# Side-chain changes in a minibinder against shikimate kinase

Target, bacterial shikimate kinase: MKIFLIGYRCTGKTTIGGILAQCLNFDFIDTDRLIEQHLESTILEIIEKQGWEKFRQIEKQTLLNTKKKINTVIATGGGIIIDHDNQQFIRKHGFCVWLDADIKTIMDRLNTDNKTRTSRPPLTNKDLFIETNEIVKIRKPLYKNTAHIRIDVSFHTPEEIVNIIDRRLKDVRQ

Starting minibinder: SEEELRKELIERARKFVRELAEKMGLTEEEANRIFEVIARIIERRPRIAKRLLKELEEKRGELVKMSAEDVYTEILMYVAPF

Co-folded model of the target and the binder:
């Protein structure tokens, strides 16, 4: 059995994915981490040096290489669903869980992760919210089209989320 | 320096958006909306924005066949690799 976790950044895919894999006695893969480990570079460095189109092709190939994995939880990058072939692969080759969070939760976590502050005008913070909200709105239909189930993670512990997923998996597997 | 790079990229983005607007017949509002999303990327991550502008310039032939909203959405998807 293969379980894919999808969702925007800062929704807990890696943390929840790791705990879920441990509970199921499954292997755990994070596709963004695999990319960075294989290329010995951050994703932002890869994009800077090789470009966006190249990064998306590397991401797609990394996903395709999971085809023969069994009993594995796979956390994916937030933009992996942009490519329609990736949507079809995820939906066809595993059980796809969409970890969804409200905009406030995403923004709180983004602000915590992005602690470096430059001499930016206050408009930059307003622009980040507007931008993040627009990206999330555009991606939601793509997550919805790919996912078998959606879980709102905004007010739950990782352990509670894992228990919900485990119950839903038992219903599907029969 | 990064500040010099930001200034250079802003001028390059203005030229790109002006040329795009002329070919597509964009309203001033539509053109400004597209420029603003590029400008925000330039401000936060100028080296990533440099790559973005190069790729947008290479895709100009595809972009001019799209609606203004679809161009905006296309560029917005480049903002977050994650």
């Amino acid at each position: 059995m293969k379980i894919f976790l999808i969702g925007y950044r800062c929704t807990g895919k890696t943390t929840i994915g790791g705990i879920l894999a441990q509970c199921l006695n499954f292997d755990f893969i994070d596709t963004d981490r695999l990319i960075e480990q294989h290329l010995e570079s951050t994703i932002l460095e890869i994009i800077e040096k090789q470009g966006w189109e190249k990064f998306r092709q590397i991401e797609k190939q990394t996903l395709l290489n999971t085809k023969k994995k069994i009993n594995t939880v796979i956390a994916t990058g937030g933009g992996i669903i942009i490519d329609h072939d990736n949507q079809q692969f995820i939906r066809k080759h595993g059980f796809c869980v969409w970890l969804d969070a409200d905009i406030k939760t995403i923004m709180d976590r983004l602000n915590t992760d992005n602690k470096t502050r430059t001499s930016r005008p206050p408009l930059t913070n307003k622009d980040l919210f507007i931008e993040t909200n627009e990206i999330v709105k555009i991606r939601k239909p793509l997550y919805k089209n790919t996912a078998h189930i959606r879980i709102d993670v905004s007010f739950h512990t990782p352990e509670e989320i894992v228990n919900i997923i485990d119950r839903r998996l038992k219903d599907v597997r029969q | 320096s990064e500040e010099e790079l930001r200034k250079e990229l802003i001028e390059r983005a203005r030229k790109f958006v002006r040329e795009l607007a002329e070919k597509m017949g964009l309203t001033e509002e539509e053109a400004n909306r597209i420029f603003e999303v590029i400008a925000r990327i330039i401000e936060r991550r100028p080296r990533i924005a440099k790559r973005l502008l190069k790729e947008l310039e290479e895709k100009r032939g595809e972009l001019v066949k799209m609606s203004a909203e679809d161009v905006y959405t296309e560029i917005l998807m480049y903002v977050a690799p994650f």

All structures, and all verdicts on whether a change helped, harmed or preserved binding, were computed rather than measured.

## 1. Arg47→Lys

Arg47→Lys, in the binder's third helix, was predicted to be neutral. Arginine had formed a salt bridge with target Glu48, whereas lysine touched that residue without the bridge, suggesting that this ion pair contributed little. The starting design remained the template, the best design so far and the basis for the next mutant.

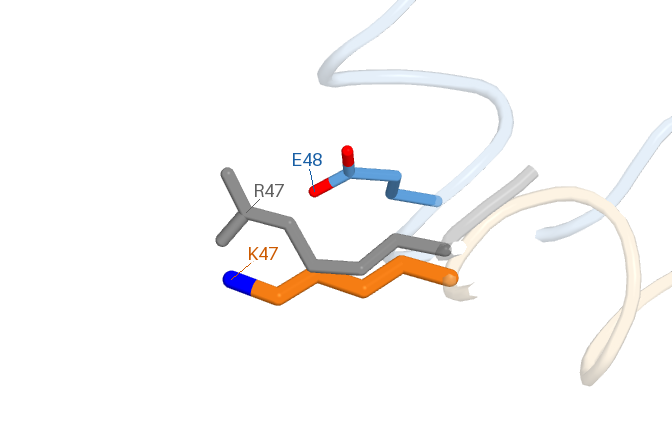
Binder Arg47→Lys beside target Glu48, with the old side chain in gray, the new one in orange and the target in blue. Throughout, dashed lines are the polar contacts of just the one model drawn; the description keeps to bonds found in a majority of the models.

## 2. Ala80→Asp

With Ala80→Asp, in the binder's C-terminal loop, the mutant came out ahead in the prediction. Alanine had rested against target Ile135. Aspartate instead lay against target Tyr8 and Arg9, forming a hydrogen bond with the first and a salt bridge with the second, while its backbone kept a hydrogen bond to target Arg139. A short, negatively charged side chain probably suited these polar partners. This mutant became the template.

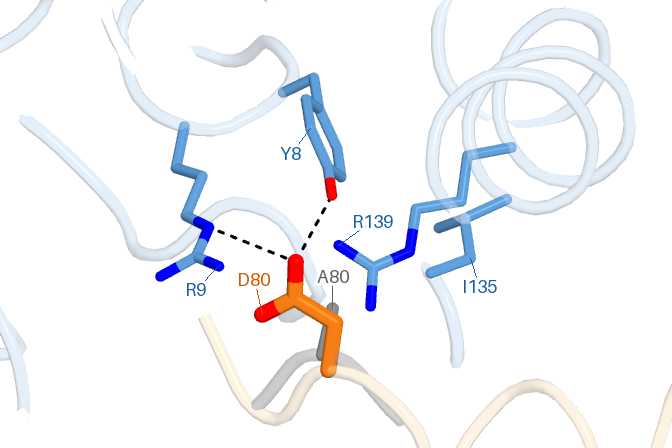
Binder Ala80→Asp with target Tyr8, Arg9, Ile135 and Arg139.

## 3. Glu43→Lys

The charge reversal Glu43→Lys, in the binder's second helix, left predicted binding about the same. Glutamate's salt bridge with target Arg120 disappeared, and lysine found no lasting partner. Either that bridge mattered little, or a new backbone hydrogen bond between binder Ile48 and target Trp52 compensated. The template kept Glu43.

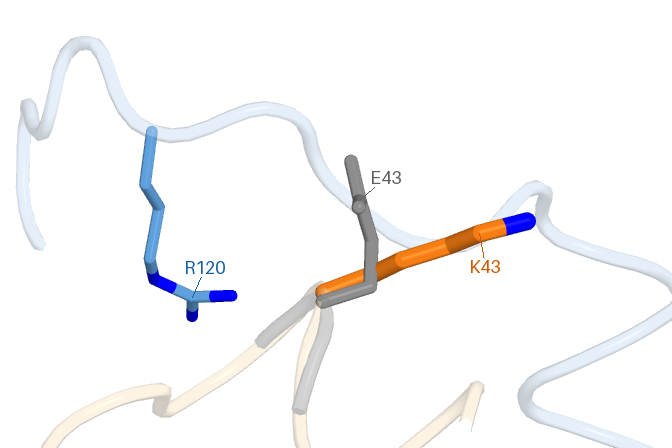
Binder Glu43→Lys with target Arg120.

## 4. Phe82→Tyr

At the binder's last residue, Phe82→Tyr came out level in the prediction and was not adopted. Both rings sat against target Arg9, Ile43 and Leu44, although the backbone exchanged a hydrogen bond to target Arg139 for one to the backbone of target Gly78. The added hydroxyl seemed to offer nothing beyond the shared ring.

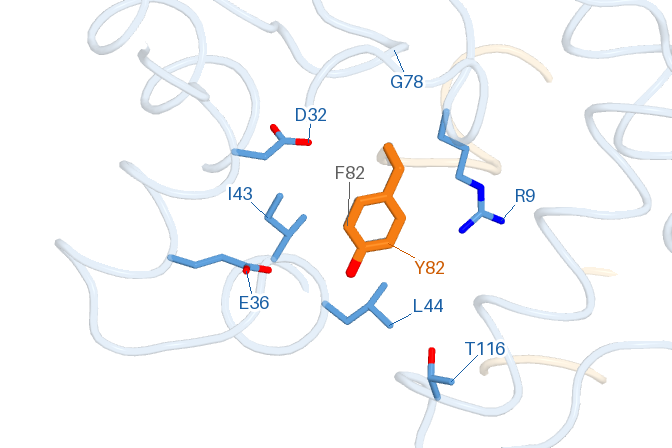
Binder Phe82→Tyr amid target residues including Arg9, Ile43, Leu44 and Gly78.

## 5. Asp80→Ile

Asp80→Ile, in the binder's terminal loop, was predicted to be deleterious. Isoleucine touched target Arg9 and Ile135 and preserved the backbone hydrogen bond to target Arg139. A hydrocarbon side chain, however, could supply neither the hydrogen bond to target Tyr8 nor the salt bridge to Arg9. New contacts from binder Met77 and Tyr78 apparently fell short of replacing them, and Asp80 stayed.

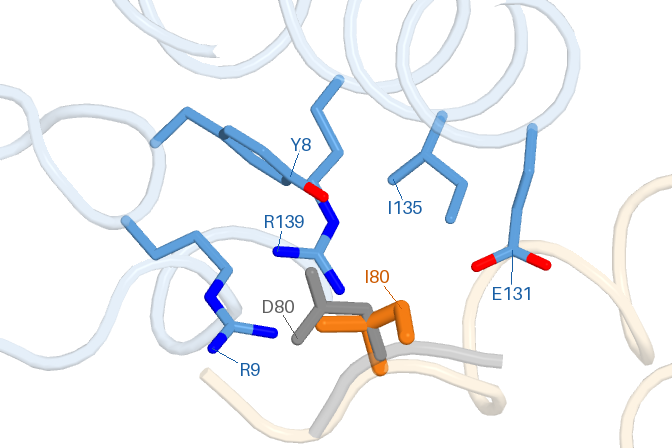
Binder Asp80→Ile with target Tyr8, Arg9, Glu131, Ile135 and Arg139.

## 6. Pro81→Phe

The mutant carrying Pro81→Phe, in the same loop, fell far behind in the prediction. Proline had nestled against target Ile43, Ile47 and Trp52, with a backbone hydrogen bond to target Arg56. Phenylalanine lost all of these and only grazed target Arg9, while binder Asp80 switched its salt bridge from target Arg9 to Arg139. Proline's compact ring restricts the backbone and probably held the loop in a shape that fitted the site. Pro81 was retained.

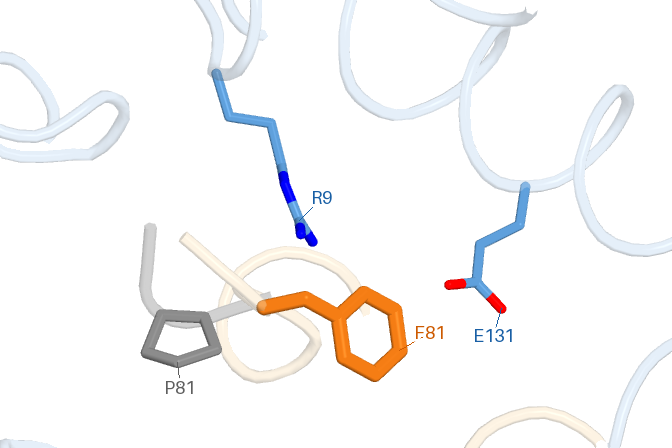
Binder Pro81→Phe with target Arg9 and Glu131, the old binder superimposed on the new pose.

## 7. Glu2→Leu

Predicted binding was essentially unchanged by Glu2→Leu, in the binder's first helix. Neither residue made a persistent contact with the target, so exchanging a charge for a hydrophobic group presumably had little to act on. The change was not carried forward.

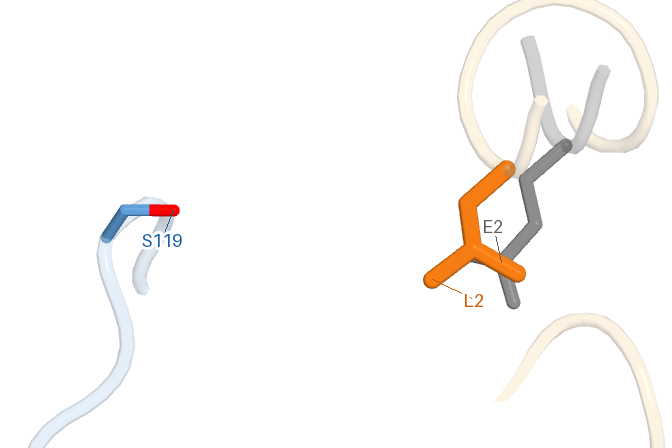
Binder Glu2→Leu with target Ser119.

## 8. Arg45→Ser

Arg45→Ser, in the loop between the binder's second and third helices, was neutral in the prediction. Arginine had leaned on target Leu44 and Thr118, but had also placed its positive charge near target Arg9. Serine made no lasting contact, so the loss of packing may have been balanced by relief from repulsion. The template kept Arg45.

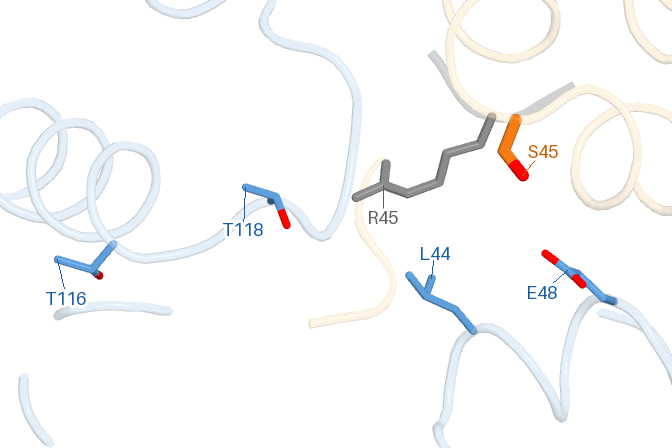
Binder Arg45→Ser with target Leu44, Glu48, Thr116 and Thr118.

## 9. Leu52→Asp

In the binder's third helix, Leu52→Asp was predicted to be strongly deleterious. Leucine had only brushed target Trp52, and aspartate actually gained a hydrogen bond to it. Nearby, however, binder Ile48 lost its packing against target Leu44, as did binder Arg51 against target Glu48. A charge in a partly buried position may have been costly to strip of water, or may have unsettled the helix. Leu52 stayed in place.

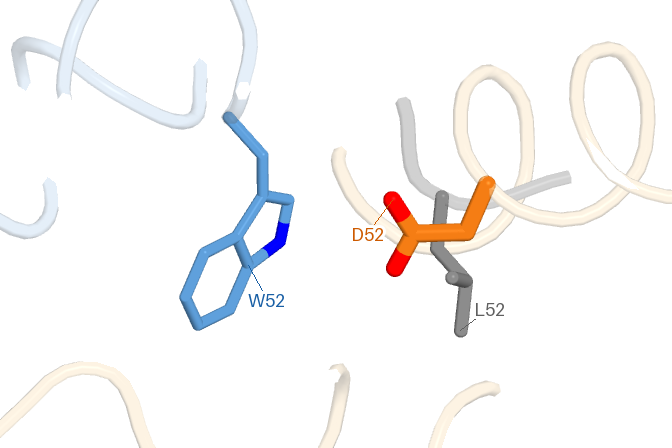
Binder Leu52→Asp with target Trp52.

## 10. Thr73→Tyr

The Thr73→Tyr mutant, altered in the binder's fourth helix, drew level with the template in the prediction. Threonine and tyrosine both touched target Ile138, and the larger ring found no further partner. Extra bulk here seemed tolerated but unrewarded, and Thr73 was kept.

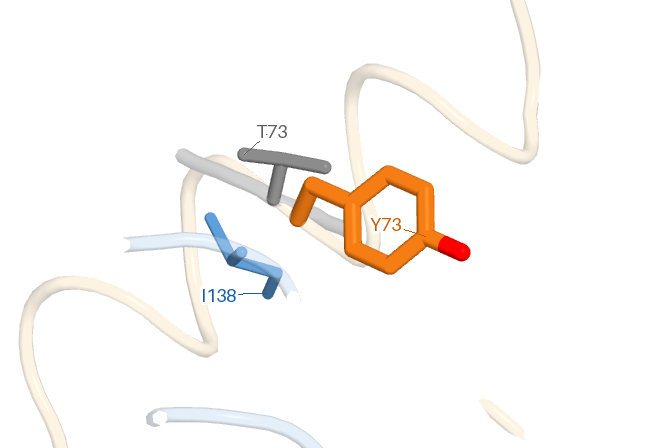
Binder Thr73→Tyr with target Ile138.

## 11. Asp80→Gly

Asp80→Gly, in the terminal loop, put the binder far behind in the prediction. Glycine lost the bonds to target Tyr8 and Arg9 and made only glancing contact with target Ile135 and Arg139. Binder Pro81 and Phe82 also lost their backbone hydrogen bonds, to target Arg56 and Arg139 respectively. Isoleucine had spared those bonds and done less harm, suggesting that glycine's flexibility added to the cost of removing the carboxylate. Asp80 again stayed.

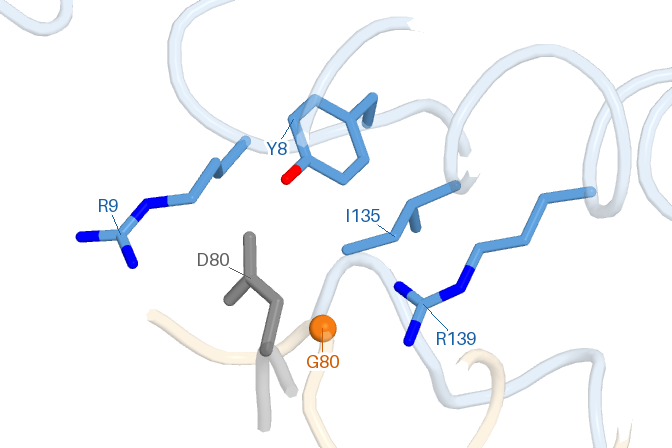
Binder Asp80→Gly with target Tyr8, Arg9, Ile135 and Arg139.

## 12. Tyr78→Lys

Tyr78→Lys, in the binder's fourth helix, was predicted to be beneficial. Lysine lay against target Trp52, as tyrosine had, and added a hydrogen bond to it through its own backbone. Binder Arg51 and Leu52 also settled against Trp52, and binder Arg33 formed a salt bridge with target Glu134, although binder Glu55 lost contacts around target residues 51 to 53. A slender, flexible chain may have let the binder close around the tryptophan better than a ring did. This mutant became the template.

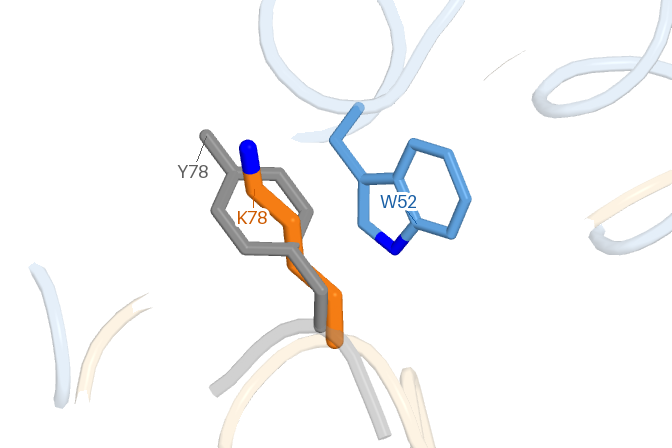
Binder Tyr78→Lys with target Trp52.

## 13. Arg51→Glu

Reversing a charge in the binder's third helix with Arg51→Glu left the mutant behind in the prediction. Arginine had hydrogen-bonded to the backbone of target Glu48 and Lys49. Glutamate touched target Glu48 and Gly51 but made neither bond, and binder Leu52 and Lys78 both lost interactions with target Trp52. The likely reason was that backbone carbonyls need a hydrogen-bond donor, which a carboxylate cannot provide. Arg51 was retained.

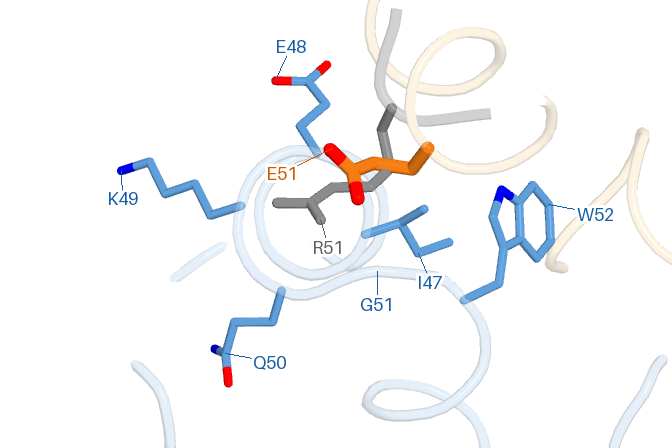
Binder Arg51→Glu with the target stretch from Ile47 to Trp52.

## 14. Leu76→Arg

The prediction for Leu76→Arg, in the binder's fourth helix, was deleterious. Leucine had fitted against target Glu134 and Ile135. Arginine kept those neighbours and reached target Ile138, but formed no salt bridge, and the bridge between binder Arg33 and target Glu134 was lost. An unpaired charge beside the isoleucines was probably a poorer match than a nonpolar side chain. The template kept Leu76.

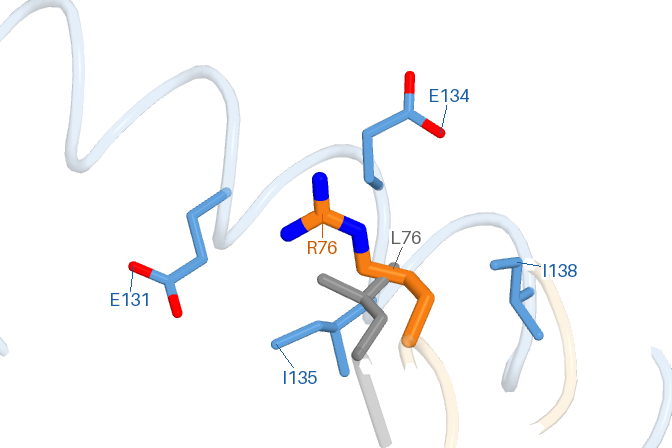
Binder Leu76→Arg with target Glu131, Glu134, Ile135 and Ile138.

## 15. Lys78→Trp

With Lys78→Trp, in its fourth helix, the binder came out behind in the prediction. The new ring touched target Trp52 and Glu53, but the backbone hydrogen bond to Trp52 vanished, as did binder Arg51's contact with that residue. Binder Glu55 recovered the contacts it had made when position 78 was tyrosine. Both aromatic residues thus seemed to promote a less favorable arrangement around target Trp52. Lys78 stayed.

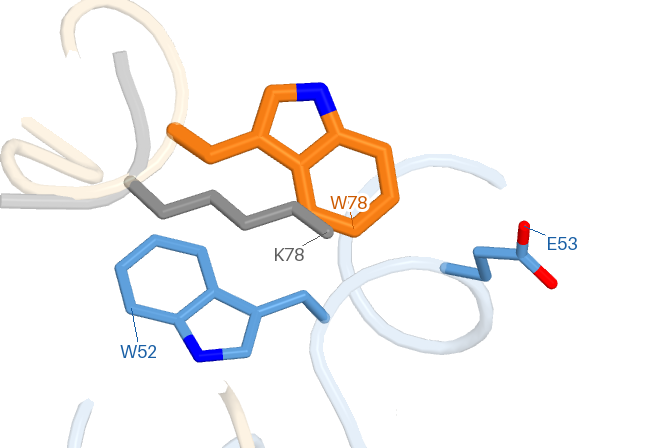
Binder Lys78→Trp with target Trp52 and Glu53.

## 16. Arg6→Tyr

Arg6→Tyr, in the binder's first helix, made no clear difference to predicted binding. Tyrosine kept the contact with target Arg120 and removed a pairing of like charges, but binder Glu43 lost its salt bridge to the same arginine. The effects may have cancelled, or, as Glu43→Lys had hinted, charges around target Arg120 may have mattered little. The change was not adopted.

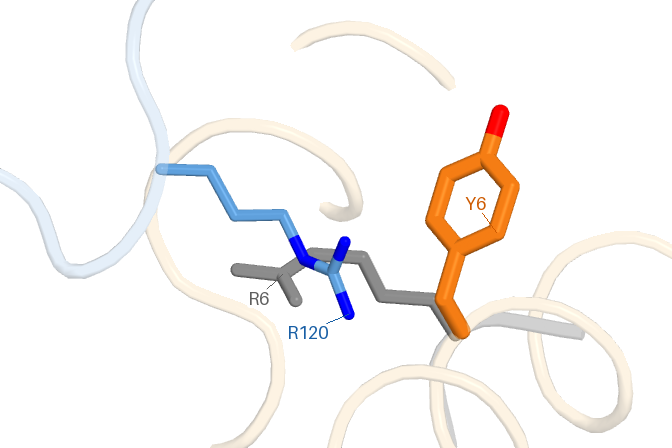
Binder Arg6→Tyr with target Arg120.

## 17. Ile41→Phe

In the binder's second helix, Ile41→Phe brought the mutant out ahead in the prediction. Isoleucine had made no lasting contact with the target, whereas phenylalanine reached target Trp52. Other contacts shifted too: binder Glu55 exchanged a hydrogen bond to the Trp52 backbone for packing against that residue, and binder Asp80 met target Ile135. The longer aromatic side chain probably helped by covering more of the tryptophan's nonpolar surface. This mutant became the template.

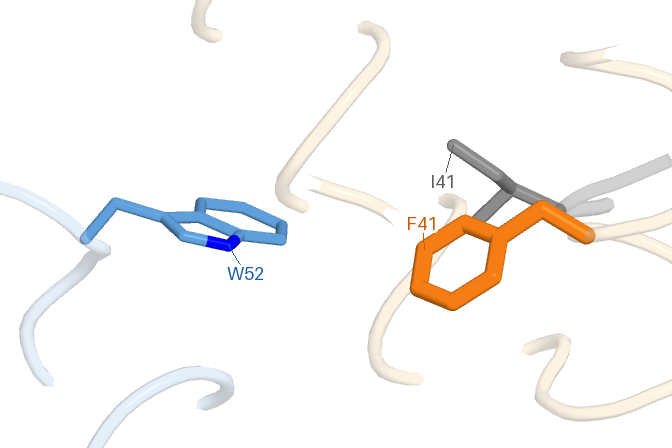
Binder Ile41→Phe with target Trp52.

## 18. Arg45→Gly

Arg45→Gly, in the loop after the binder's second helix, was predicted to be neutral. Removing the side chain ended both its contact with target Leu44 and its close approach to the like-charged target Arg9, while binder Ile48 gained a contact with target Ile47. As with serine, the result suggested that arginine gave little net benefit here. The template was left unchanged.

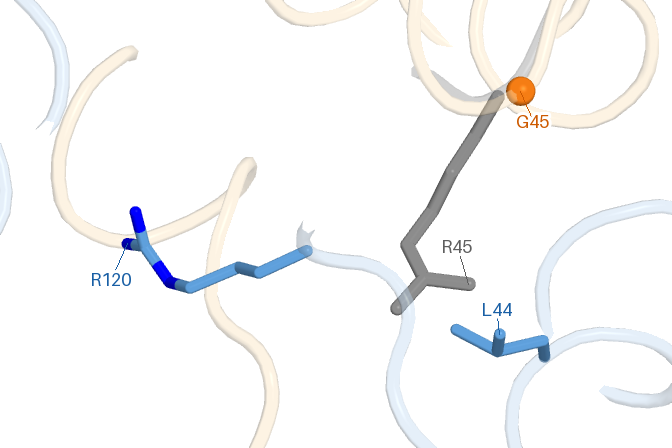
Binder Arg45→Gly with target Leu44 and Arg120.

## The final design and what the target wants

The best design was mutant 17, which combined Ala80→Asp, Tyr78→Lys and Ile41→Phe and came out far ahead of the start in the prediction.

Final minibinder: SEEELRKELIERARKFVRELAEKMGLTEEEANRIFEVIARFIERRPRIAKRLLKELEEKRGELVKMSAEDVYTEILMKVDPF

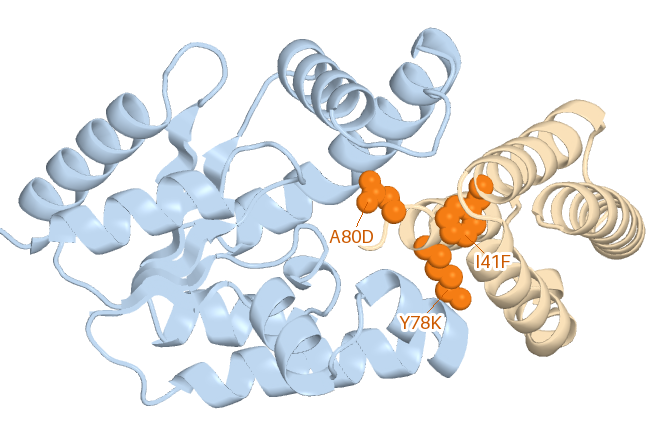
The whole final complex, with the target in pale blue, the binder in pale orange and the side chains that differ from the start as orange spheres.

The predictions favored a well-shaped terminal loop on the binder. Position 80 did best with aspartate, which paired with target Tyr8 and Arg9, and position 81 with proline, which fitted against target Ile47 and bonded through its backbone to target Arg56. At binder position 82, either phenylalanine or tyrosine served to cover target Ile43 and Leu44.

They also favored enclosing target Trp52, with an aromatic ring at binder position 41, nonpolar leucine at 52 and slender lysine at 78. Alongside these, binder Arg51 donated hydrogen bonds to the target backbone from Glu48 to Gln50, and hydrophobic binder Leu76 suited the surface around target Ile135. Binder positions 2, 6, 43, 45, 47 and 73 tolerated the changes tried, even where a salt bridge was lost.

On the binder, the predictions weighed most heavily against glycine at 80, phenylalanine at 81 and aspartate at 52. They also disfavored isoleucine at 80, a negative charge at 51, a positive charge at 76 and bulky aromatic rings at 78.